# Fitting a minibinder to an ArpU family regulator

How do you cover a greasy surface without stranding the charges around it? At this site, hydrophobic side chains lie among lysines, acids and exposed loop backbone, and any polar group that a binder buries needs a partner to replace its water.

The target was an ArpU family phage transcriptional regulator from Lentilactobacillus hilgardii: MSTETINHQINQGATIKKAKQFLKEYDSWHLTTLRLRQASQIRVLSPVEEKQLAKASFECQVRQKTLDVMRETDDVSSLLADLLRWRYLCHWTVPKICQQLADKYQLGYLSERTYMRYQNHAILNFAILCPIDLLIQKN

The first lead was a 71-residue minibinder: EERPLQPDLFAKYRYRLAAFFAFFAAAAKENPEFAEYFRQFHRRLVRRARITGSPDYKEIARELRRILQEQ

Every structure and outcome here was computed, and none came from an assay. All edits were made in the binder, each mutant building on the current lead.

## 1. K12R and F20W

The K12R/F20W mutant was predicted to lose affinity. Binder K12 had formed a salt bridge with target D74 and a hydrogen bond to S77, while binder F20 lay against target K65, T66, V69 and P131. Both replacements kept the chemistry and added bulk. The mutant had no reliable placement, so neither edit could be singled out.

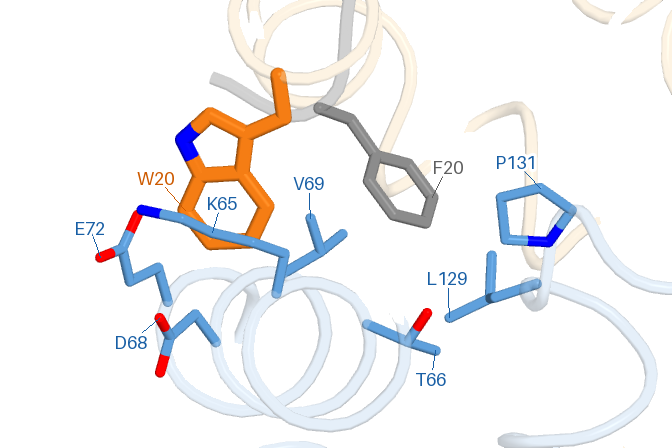
F20W near target K65, V69 and P131, with the old side chain gray, the new one orange and target residues blue. The close-ups each come from a single predicted structure, whose polar contacts are dashed; only those that persist from model to model count as bonds in the text.

## 2. L5N, R44Y and T52L

With L5N, R44Y and T52L, the binder performed worse in prediction than the current lead, and its position became uncertain. Binder L5 had touched target H121 and L124, and binder T52 target S2 and I6. Binder R44 had paired with target D133 and the P131 backbone. Leucine turned polar, arginine lost its charge and threonine its hydroxyl; any might have mattered.

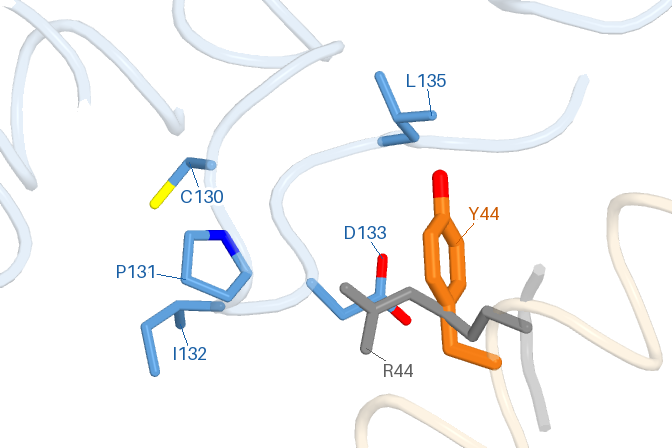
R44Y beside target P131, I132 and D133.

## 3. F10Y, I51V and S54N

Carrying F10Y, I51V and S54N, the modelled complex appeared about as stable as the current lead. Binder Y10 kept phenylalanine's contact with target I128 but lost L129. Binder position 51 still only grazed the target, position 54 stayed free, and A27 left target F58. These modest changes seemed tolerated, but were not kept.

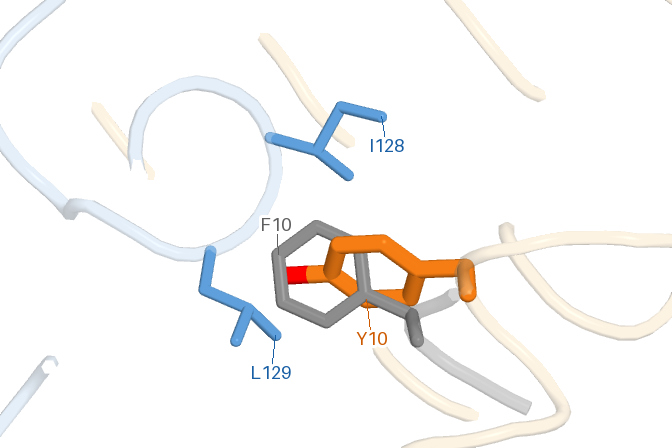
F10Y with target I128 and L129.

## 4. F20W and N31D

Modelling F20W with N31D suggested poorer binding, with no dependable arrangement of the chains. The larger ring again entered the patch around target V69, while binder N31, which had brushed target A54, became an acid. F20W had now featured in two losses, though never alone.

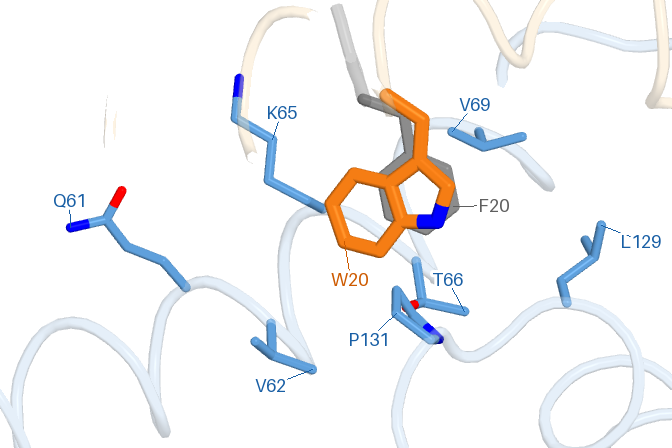
F20W among target V62, K65, T66, V69 and P131.

## 5. E1M and I51K

The E1M/I51K mutant lost predicted affinity and could not be placed confidently. Binder E1 had no lasting contact, and I51 only skimmed target T5 and Q9. The edits made the binder more positive, but such sparse contacts did not explain the loss.

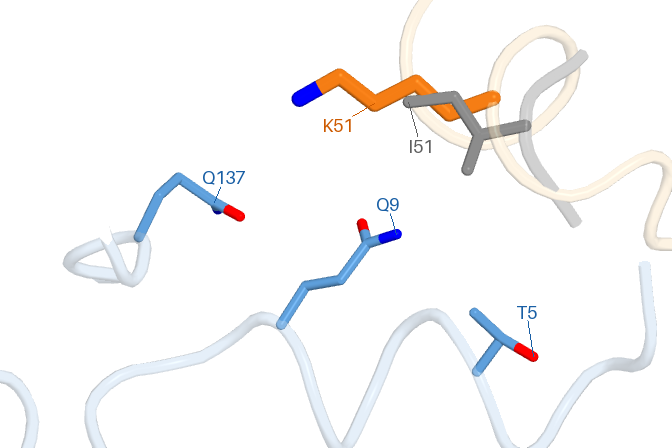
I51K near target T5, Q9 and Q137.

## 6. P7H and Y13Q

The P7H/Y13Q mutant fared worse in the model than the current lead, leaving its docking unresolved. Binder P7 had rested on target T3. Binder Y13 had covered target V69, M70, T73 and L129 and hydrogen-bonded to S77. Losing that ring may have hurt this arrangement, as may losing proline's restraint on the loop.

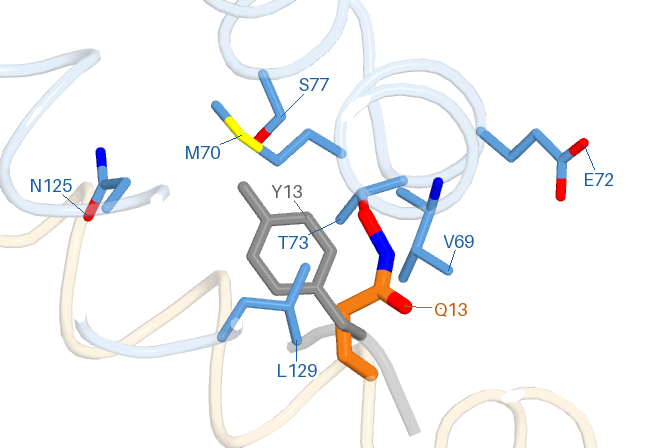
Y13Q facing target V69, M70, T73, S77 and L129.

## 7. E1R and R48K

With E1R and R48K, the computed complex appeared less stable and had no well-defined geometry. E1R reversed a charge at the binder's free end. R48K kept the charge but removed a guanidinium group that had only brushed target L135. The old contacts offered no clear explanation.

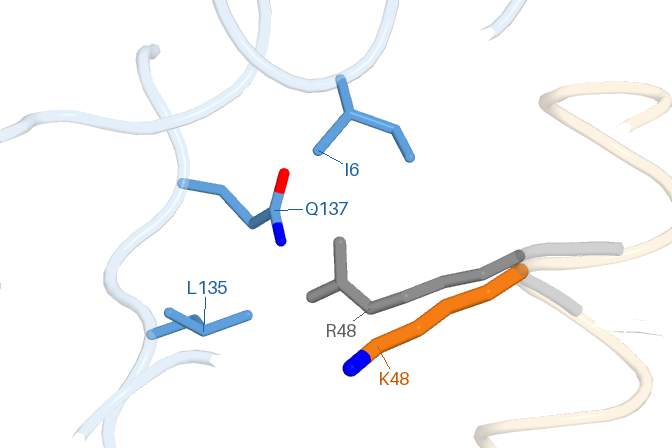
R48K, laid onto the earlier design's pose, near target I6, L135 and Q137.

## 8. E1Q, F34V and T52R

Predictions for E1Q, F34V and T52R pointed to poorer binding and no trustworthy placement. Binder F34 had lain across target A54, K55 and F58, a span that valine probably could not cover. T52R also put a long cation where a small residue had met target I6, while E1Q altered a residue without steady contacts.

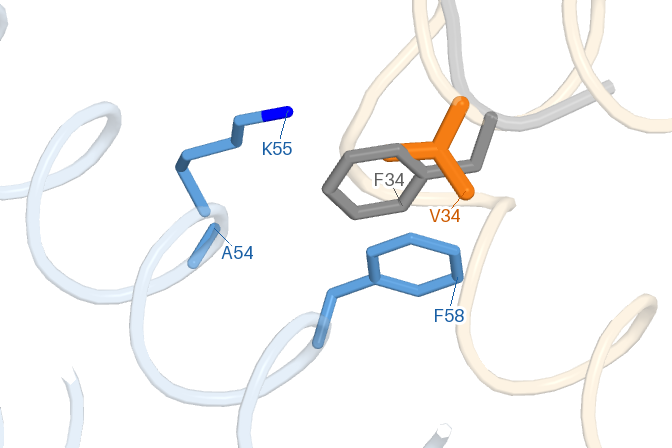
F34V, laid onto the earlier design's pose, with target A54, K55 and F58.

## 9. D8L and R16W

The D8L/R16W mutant was expected to lose affinity, and the model could not settle its position. Binder D8 had no steady partner, but R16 had hydrogen-bonded to the backbone of target E72. A rigid indole might not reproduce the reach of that flexible donor, although D8L could also have contributed.

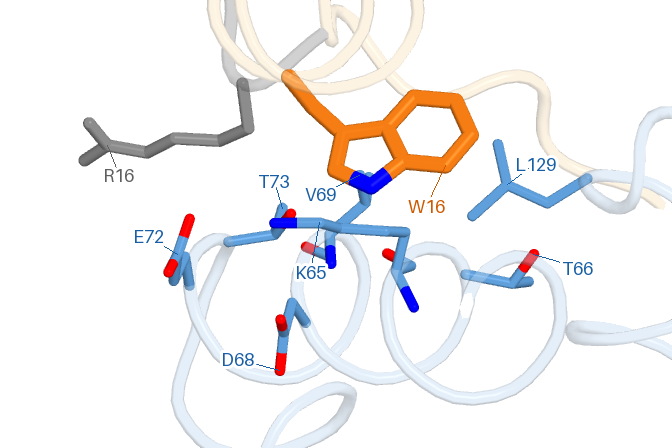
R16W, laid onto the earlier design's pose, near target V69, E72 and T73.

## 10. K12R and Y13K

In prediction, K12R with Y13K performed worse than the current lead, without a convincing binding mode. Both binder residues had hydrogen-bonded to target S77. The edits reshaped the cation beside target D74 and replaced the neighbouring ring with a charge, perhaps disturbing that shared foothold.

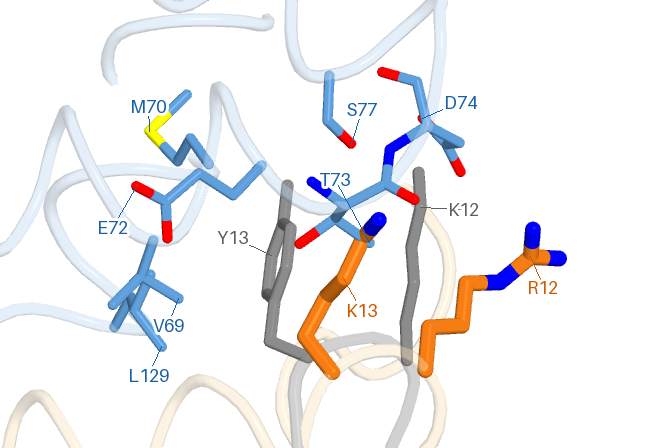
Y13K and K12R, laid onto the earlier design's pose, near target T73, D74 and S77.

## 11. Y13K and F41A

Carrying Y13K and F41A, the predicted complex appeared less stable, and its arrangement was uncertain. Binder Y13 lost its ring again, as did F41, which had sat against target P131. Proline offers a good surface for an aromatic face, so the mutant plausibly gave up packing in two places.

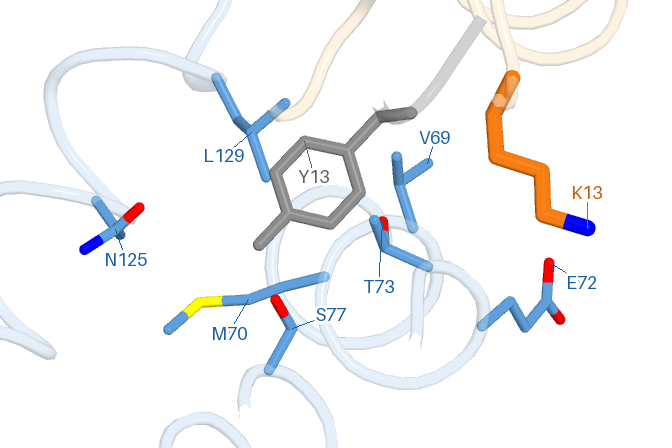
Y13K facing target V69, M70, T73 and L129.

## 12. E1Q, F20W and R44S

Modelling E1Q, F20W and R44S suggested better binding, and this mutant became the current lead. The binder shifted. Its Q1 stayed free, and W20 kept target K65, V69 and P131 but left T66. Binder S44 hydrogen-bonded to target D133, giving up arginine's salt bridge and its bond to the P131 backbone.

Binder R47 now paired with target D133 and reached the L135 backbone, while binder R48 settled against L135. Some packing was lost, including binder Y13 against target M70. Shortening residue 44 may have opened the loop to the other arginines, but no edit was isolated. F20W evidently could belong to a gain as well as a loss.

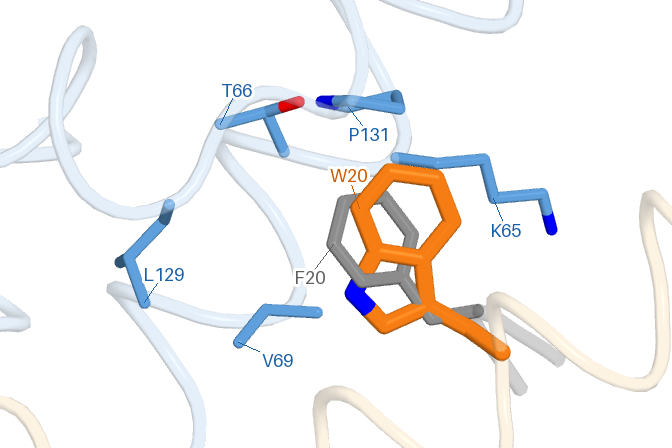
F20W with target K65, T66, V69, L129 and P131.

## 13. R48N, I51Y and S54A

The R48N/I51Y/S54A mutant lost a great deal of predicted affinity and had no reliable placement. In the current lead, binder R48 paired with target D133 and bonded to the C130 and P131 backbone. Asparagine lacked both the charge and the reach. Binder I51, now against target I10 and Q137, also grew bulkier, while S54 had only grazed target M1.

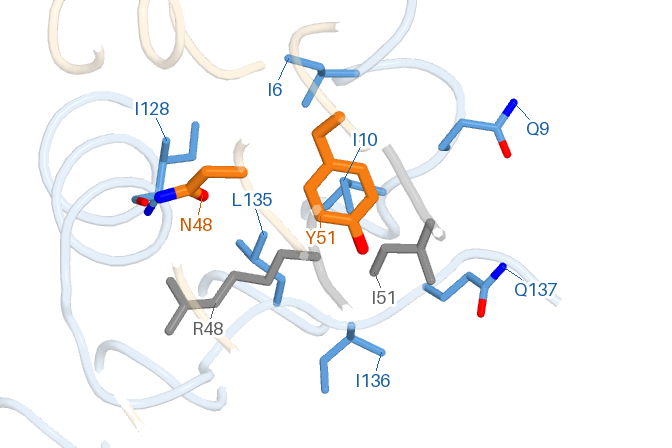
I51Y and R48N, laid onto the earlier design's pose, near target I10, L135 and Q137.

## 14. R48Q and I51M

R48Q with I51M performed far worse in the model than the current lead, again leaving the docking unresolved. Glutamine was longer than asparagine but still could not form a salt bridge with target D133. The loss of binder R48 was a likely cause, although both of these large losses also changed I51.

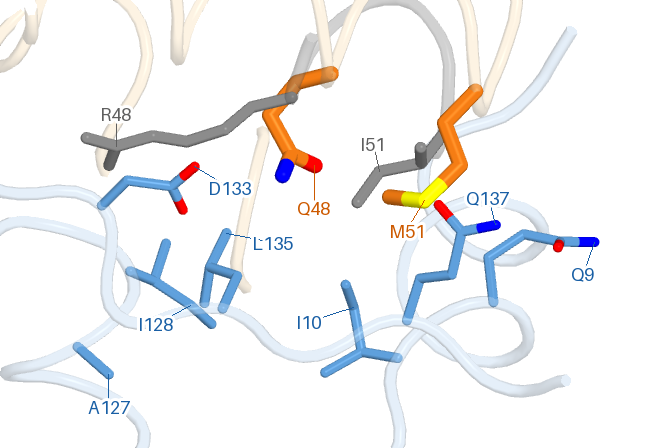
R48Q and I51M near target I10, D133, L135 and Q137.

## 15. Y13K and N31D

Carrying Y13K and N31D, the computed complex appeared far more stable, and this mutant became the current lead. The binder shifted again, and its D31 formed a salt bridge with target K51. Binder K13 made no steady contact, surrendering tyrosine's hold on target T73, S77 and L129.

Binder L9 now reached target T3 and L129, and K12 replaced R16 in bonding to the target's E72 backbone. Both edits had appeared in earlier losses. Perhaps the new arrangement let lysine avoid burial and gave aspartate a partner, but their contributions could not be separated.

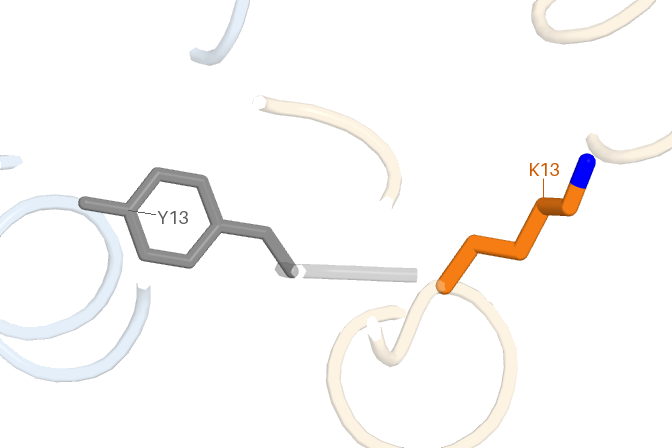
Y13K, with the old binder laid onto the new pose and no target residue close enough to draw.

## 16. D8K and R43A

Predictions for D8K with R43A suggested better binding, and both edits were kept. Binder residue 8 retained its backbone hydrogen bond to target D74, and residue 43 still had no steady contact. Binder Y15 gained packing and a hydrogen bond with target E72, while binder P7 and R48 lost bonds to target T3 and I132, respectively. Replacing an acid near target D74 may have eased repulsion, though no new salt bridge appeared and R43A could have contributed.

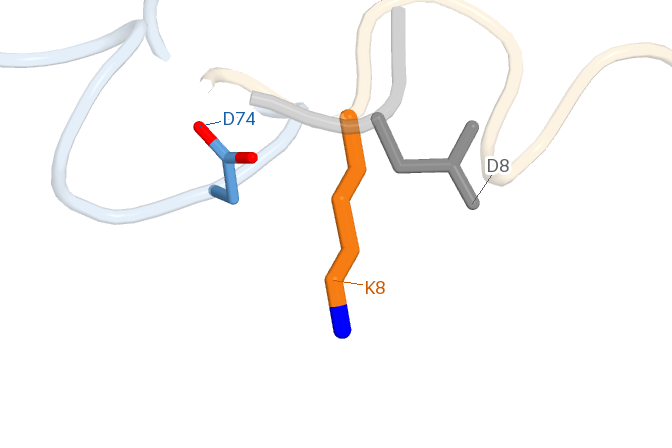
D8K beside target D74.

## What the target wanted

The last mutant was the best overall, with predicted binding far better than at the start. It carried E1Q, D8K, Y13K, F20W, N31D, R43A and R44S.

Its sequence was: QERPLQPKLFAKKRYRLAAWFAFFAAAAKEDPEFAEYFRQFHASLVRRARITGSPDYKEIARELRRILQEQ

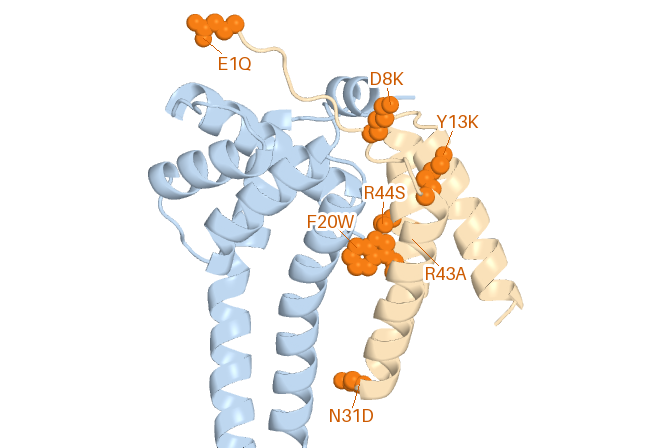
The final complex, with the target pale blue, the binder pale orange and side chains that differ from the start as orange spheres.

The predictions favored a hydrophobic centre. Binder W20, F24 and F41 met target P131, with W20 also covering V62 and V69. Binder F23, F24, F34 and Y37 gathered around target F58, and binder L9 and F10 covered target I128.

At the edges, they favored matched charges: binder D31 and E33 opposite target K51, and binder R47 and R48 at target D133, where arginine could also bond to the loop backbone. The best design had a small polar residue at binder position 44 and lysine in place of an acid near target D74.

The predictions argued against shrinking binder F34 or F41, or replacing R48 and I51 together, though all these warnings came from combined edits. They also cautioned against discarding an edit after one loss, since F20W, Y13K and N31D each fared differently in different company.